LSm8, a protein associated with U6 snRNA, poses a mixed chemical problem at this site. A strand edge offers backbone hydrogen bonds, the apolar side chains around it and on a nearby helix need covering, and arginines flank the patch. A nanobody has to satisfy all of these in a single pose.

The target sequence: MTSALENYINRTVAVITSDGRMIVGTLKGFDQTINLILDESHERVFSSSQGVEQVVLGLYIVRGDNV

The starting nanobody: EVQLVESGGGVVQPGGSLRLSCAASGFTFSRNTMYWYRQAAGIERELIASITVGGIPYYVKSVKGRFTISRDNSENTMYLQMNSLRAEDTGLYYCAKGTRGLPYIIILGNGGMDYWGQGTLVTVSS

Predicted starting complex, target first:
Amino acid sequence: MTSALENYINRTVAVITSDGRMIVGTLKGFDQTINLILDESHERVFSSSQGVEQVVLGLYIVRGDNV
Amino acid sequence: EVQLVESGGGVVQPGGSLRLSCAASGFTFSRNTMYWYRQAAGIERELIASITVGGIPYYVKSVKGRFTISRDNSENTMYLQMNSLRAEDTGLYYCAKGTRGLPYIIILGNGGMDYWGQGTLVTVSS
Repeated sequence: MTSALENYINRTVAVITSDGRMIVGTLKGFDQTINLILDESHERVFSSSQGVEQVVLGLYIVRGDNV
Repeated sequence: EVQLVESGGGVVQPGGSLRLSCAASGFTFSRNTMYWYRQAAGIERELIASITVGGIPYYVKSVKGRFTISRDNSENTMYLQMNSLRAEDTGLYYCAKGTRGLPYIIILGNGGMDYWGQGTLVTVSS
């Protein structure tokens, strides 16, 4: 599992959190509890009235317990 | 053995619609994020849509609002409903599966797919 994440380092990914958020960014690293470090990241926010919006996050850590 | 078989391609006029299917076998379909790619002449395959294990879709800008990806885990089949087709949508459409063990990550760039179907041709011409 952890070695599979090594293949995704420096790739642009979308991460789906357990609360349903979509965080897009470049995977820069992870630790042994699968916390993910995303660079140049943003959240894609879906609304019925506005479509897809992006909320800039920059350097962002997705906690392993939130995936 | 893993097999991905696309169908539903054809010739259609601009503004028309097609529904593509990808029948999957040889792996646990319900535990895999699935992807649609397309390849126009002279261009590398490009990601156009994906759908997570939980059914959450992702679309590239050029198709968002016109294409709808879906999956039916009971039939081991993924679909792509294509509406408002344009000439630039012409190409060979492939389904793909990514690597195991990453159900919460969608790869947005090139690469990372384990298996590909043979493709189904979509031609949009007047």

All structures and effects on binding were computed rather than measured, with each outcome reflecting how a structure prediction judged the interface. Numbering is sequential along each chain, not by an antibody scheme, and residues belong to the nanobody unless assigned to the target.

In the starting model, CDR3 lay along the strand edge, with Y104, I106 and L108 pairing backbone to backbone with target I16, A14 and T12. Each variant was built on and compared with the best design so far, the reference, initially this starting nanobody.

The first variant, Y104G/I107P, changed two CDR3 residues. Besides its backbone bond, Y104 rested against target V67, while I107 touched Y8 on the target helix. The pair ranked lower, and no reliable pose emerged. Proline may have distorted the paired strand, though its effect could not be separated from that of glycine.

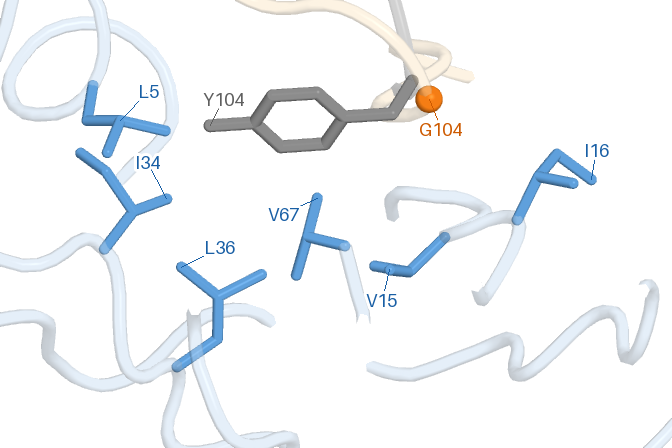
Y104G beside target V15, I16 and V67, with the old side chain in gray, the new residue in orange and target residues in blue. Only one of the repeated predictions is pictured each time, with dashes for its possible hydrogen bonds; only those that persist from model to model count as bonds in the text.

F29I/Y104G combined the same glycine with a substitution in CDR1, where F29 had no persistent target contact. The ranking hardly moved, and the reference was retained. I29 made no lasting contact either, and G104 kept the bond to target I16 while giving up V67. Y58 and T99 lost their contacts with target R44 and Y8, respectively. A backbone bond needs no side chain, which probably explained the tolerance.

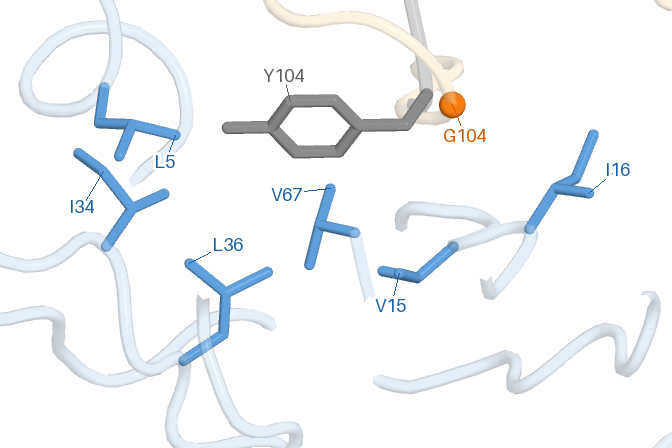
Y104G among target L5, I16, I34 and V67.

In T99E/Y104G, the glycine was joined by a change at T99, which hydrogen-bonded to target Y8. Again there was essentially no predicted change, and neither substitution was kept. E99 only grazed that tyrosine, but the G112 backbone picked up a bond to it, perhaps in compensation. With glycine tolerated twice, proline became the likelier cause of the first loss.

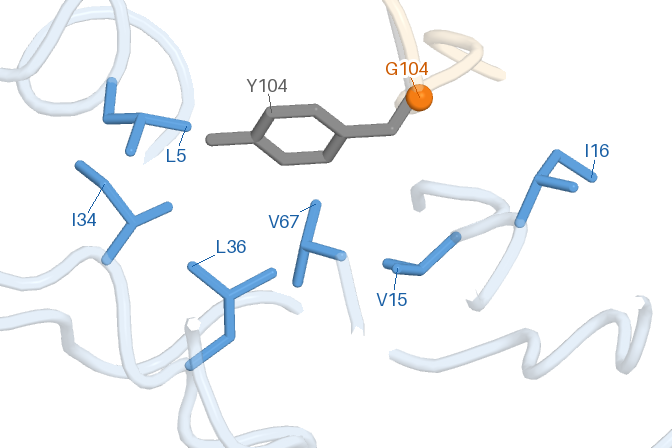
Y104G with target I16, L36 and V67 nearby.

I107Y put an aromatic ring in place of the isoleucine lying against target Y8. The predicted loss was large. The complex could no longer be modelled with confidence, so the cause was uncertain, but the space beside the helix may have been too tight for a long, rigid ring.

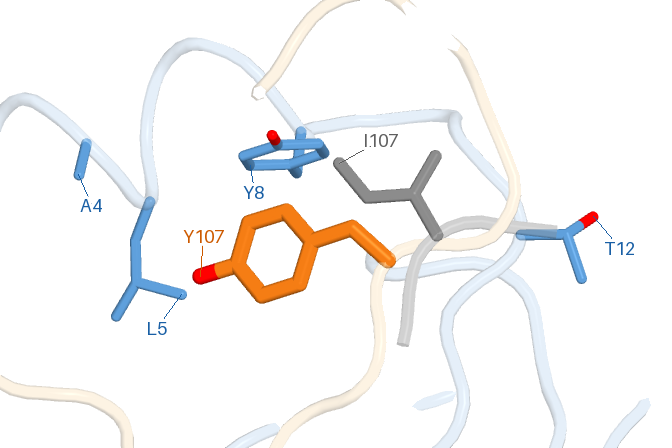
I107Y near target A4, L5, Y8 and T12.

Y104I exchanged the ring that touched target V67 for a branched aliphatic side chain. This variant ranked lower and gave no dependable pose. Since glycine had been tolerated, the missing ring was an unlikely explanation. More plausibly, branching so close to the backbone crowded the pairing with target I16.

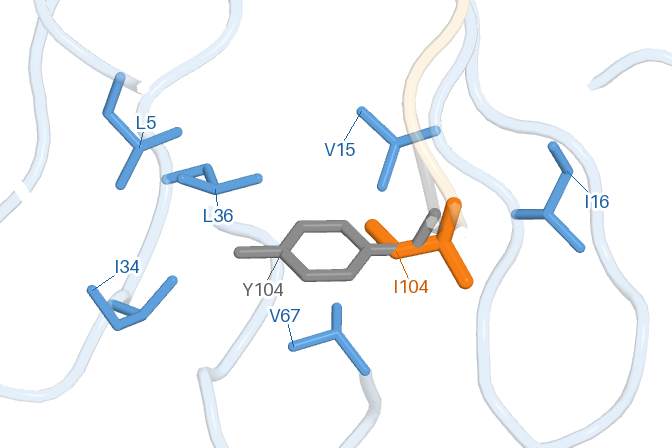
Y104I amid target V15, I16, I34 and V67.

In CDR2, T52Y enlarged a threonine that sat against target I16. The result was a predicted loss, leaving the starting design as the reference. With the nanobody's placement uncertain, there were no contacts to interpret, although excess bulk was a reasonable guess.

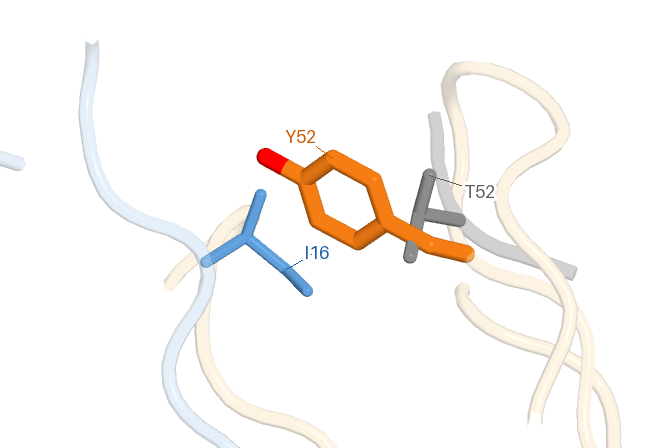
T52Y next to target I16.

L102I/I107L swapped isomers at two positions facing the target helix, where L102 touched target L5 and Y8, and I107 touched the same tyrosine. It ranked higher and became the reference. I102 now also reached target M1 and A4, and L107 added target R11. Target Y8 gained packing from I105 and a bond from the R100 backbone, while losing its bond to T99. Moving the branch points presumably improved the fit without adding volume, though neither substitution could be credited alone.

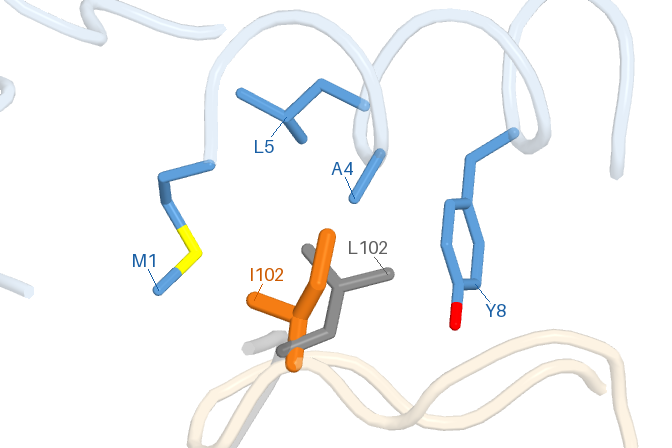
L102I alongside target M1, A4, L5 and Y8.

Y58M replaced a CDR2 tyrosine that, in the new reference, lay against target M22 and R44. It ranked far lower, with no trustworthy pose. A flat ring can pack against both methionine and the guanidinium group of arginine, and a flexible chain probably could not supply that surface.

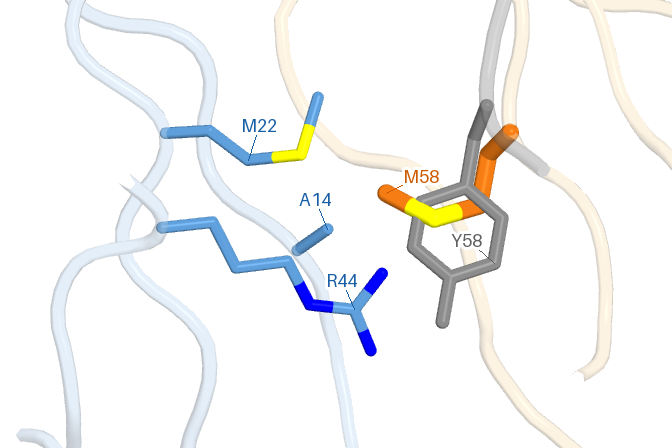
Y58M with target A14, M22 and R44.

Next came L108V/G109R. L108 paired with the backbone of target T12 and covered target T12, V13, A14 and V24, whereas G109 only brushed that threonine. A large predicted loss followed, and the binding mode was left unresolved. Valine may have been too short for the patch, or arginine may have been repelled by target R11.

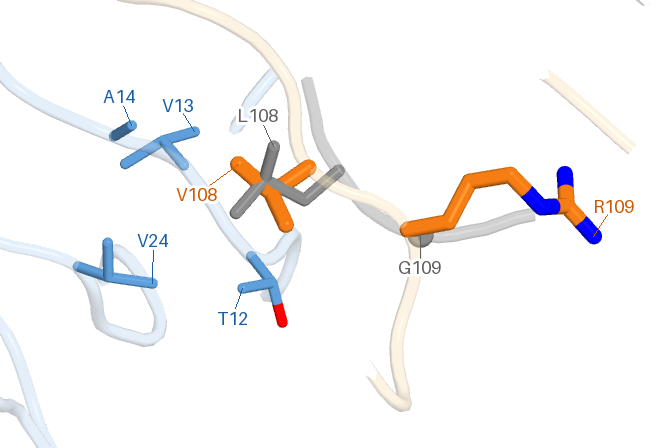
L108V/G109R beside target T12, V13, A14 and V24.

G109S/G111D gave side chains to two glycines that were in marginal contact with target T12 and R11, respectively. This brought a predicted gain, and both were carried forward. D111 formed a salt bridge with target R11, S109 remained peripheral, and T99 picked up contacts with target N7 and Y8. The charge pair was an appealing explanation, but replacing either glycine could also have steadied the loop.

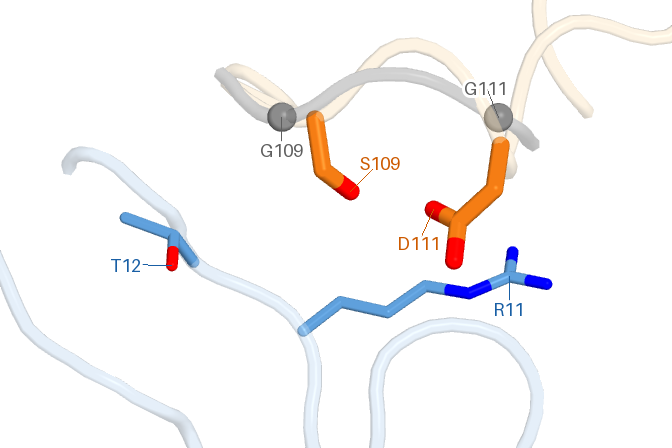
G109S/G111D near target R11 and T12.

G98E introduced an acid at the base of CDR3, where glycine had made no consistent contact with the target. The variant ranked higher and took over as the reference. E98 both packed against target Y8 and hydrogen-bonded to it, and the I102 backbone gained a bond to the same residue, while the T99 and R100 contacts fell away. Glutamate probably had the reach to engage the tyrosine, whose hydroxyl is a good donor for a carboxylate.

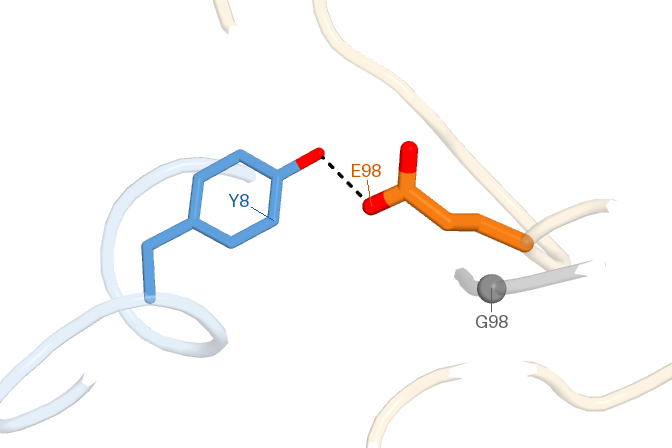
G98E and target Y8.

I105L altered a side chain lying against target Y8 and V13. It ranked about level and was not adopted. Leucine kept both contacts and added target V15, but the I102 backbone bond to target Y8 disappeared, so the two effects may have cancelled.

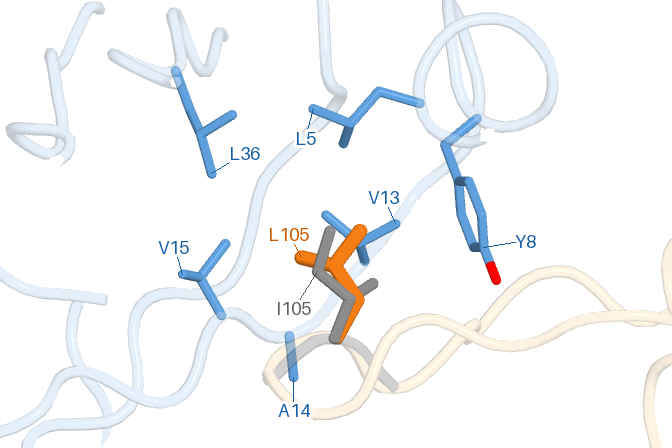
I105L among target Y8, V13 and V15.

I102W/G112Y introduced two aromatics. I102 had covered target A4, L5 and Y8, and G112 had skimmed target R11. The variant ranked far lower. W102 traded target A4 for I34, Y112 leaned on target R11, and Y104 lost target V67. Tryptophan may have displaced neighbouring packing, although the new tyrosine could have been responsible too.

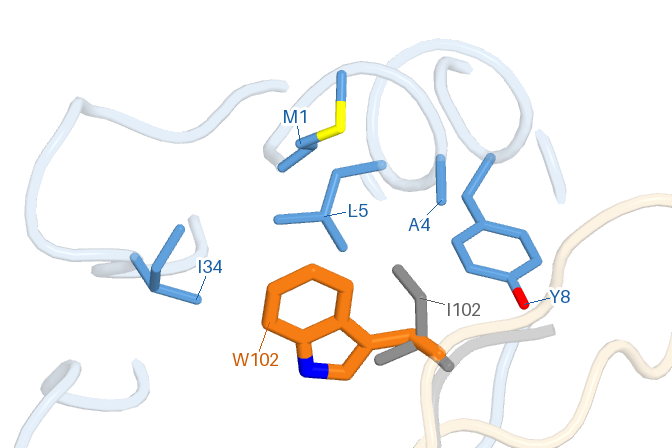
I102W with target M1, A4, L5, Y8 and I34.

P57V/G112D changed two residues at the rim, in faint contact with target M22 and R11, respectively. The outcome was a predicted loss. D112 made a salt bridge to target R11, V57 stayed marginal, and the Y59 backbone lost a bond to target R44. Removing proline may have loosened CDR2, and a second acid perhaps added little where D111 already served.

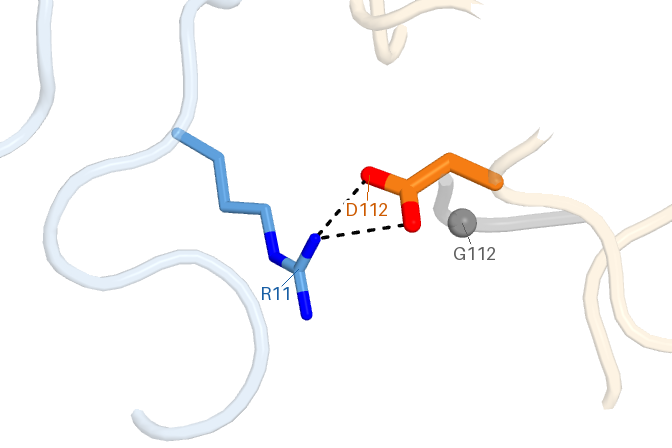
G112D next to target R11.

Y104F/I106L modified two strand-pairing residues whose side chains touched target V67 and A14, respectively. The prediction was about neutral, so the reference stood. Both backbone bonds survived and F104 added target M1 and I34, while Y59 lost its bond to target R44. The hydroxyl at 104 appeared dispensable, and the extra apolar contact brought no net benefit.

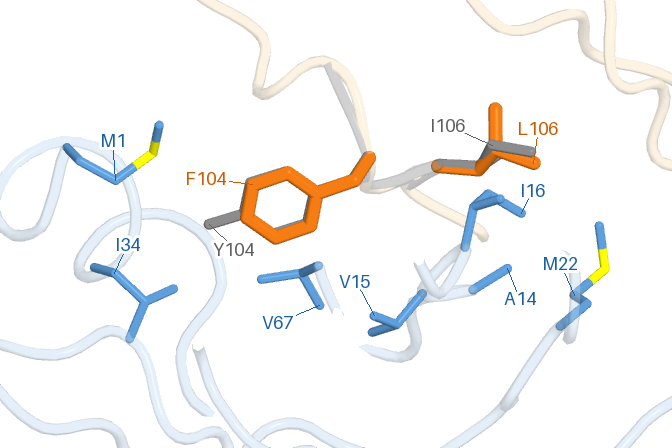
Y104F/I106L amid target M1, A14, I16, I34 and V67.

Y58F/Y59R changed adjacent CDR2 tyrosines, the first packed against target M22 and R44, the second bonded through its backbone to that arginine. The variant ranked alongside the reference without replacing it. F58 and R59 preserved these contacts, which suggested that the ring mattered at 58 and the main chain at 59.

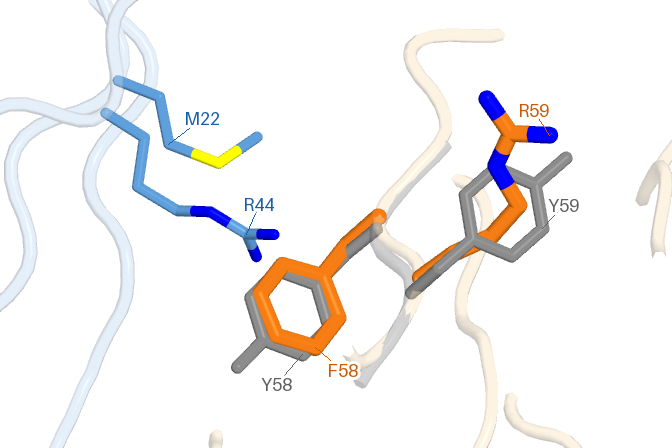
Y58F/Y59R beside target M22 and R44.

Y58K/I102W replaced both the ring on target M22 and R44 and the isoleucine on target A4, L5 and Y8. It produced a large predicted loss. K58 touched target A14 and M22 but brought a positive charge close to target R44, and I56, Y59 and L108 each lost a contact. W102 kept the helix contacts and added target I34. Charge repulsion and loss of the ring were plausible causes, but tryptophan, never tested alone, had now appeared in two large losses.

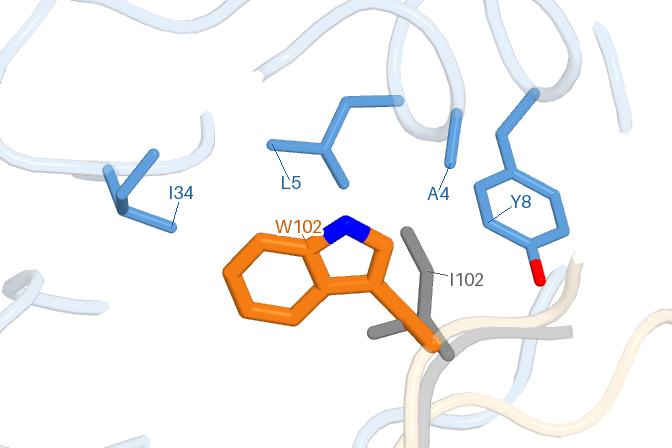
I102W near target A4, L5, Y8 and I34.

The best design overall carried G98E/L102I/I107L/G109S/G111D. It ranked far higher than the start, and its interface was predicted with confidence.

Its sequence: EVQLVESGGGVVQPGGSLRLSCAASGFTFSRNTMYWYRQAAGIERELIASITVGGIPYYVKSVKGRFTISRDNSENTMYLQMNSLRAEDTGLYYCAKETRGIPYIILLSNDGMDYWGQGTLVTVSS

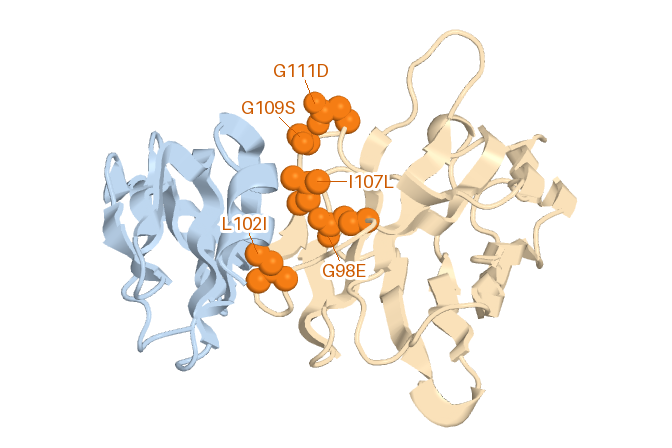
The final complex, with the target in pale blue, the nanobody in pale orange and side chains that differ from the start as orange spheres.

Taken together, the predictions favored a CDR3 strand whose backbone at 104, 106 and 108 paired with target I16, A14 and T12, with leucine at 108 covering the adjoining apolar patch. Around target Y8, they favored medium-sized aliphatic side chains (isoleucine at 102, leucine at 107 and either at 105), plus glutamate at 98 as a hydrogen-bond partner. The flanking arginines were best met in different ways: target R11 by aspartate at 111, introduced together with serine at 109, and target R44 by an aromatic ring at 58 and the backbone of 59. I56 on target I16 and framework K64 on target F46 and V52 completed the interface.

The predictions disfavored tyrosine at 52 or 107, isoleucine at 104 and methionine at 58. On the less direct evidence of paired substitutions, they also argued against proline at 107, lysine at 58, tryptophan at 102, valine at 108 with arginine at 109, and replacing P57 or G112. Added contacts, even a salt bridge, did not reliably raise the ranking when existing ones were lost.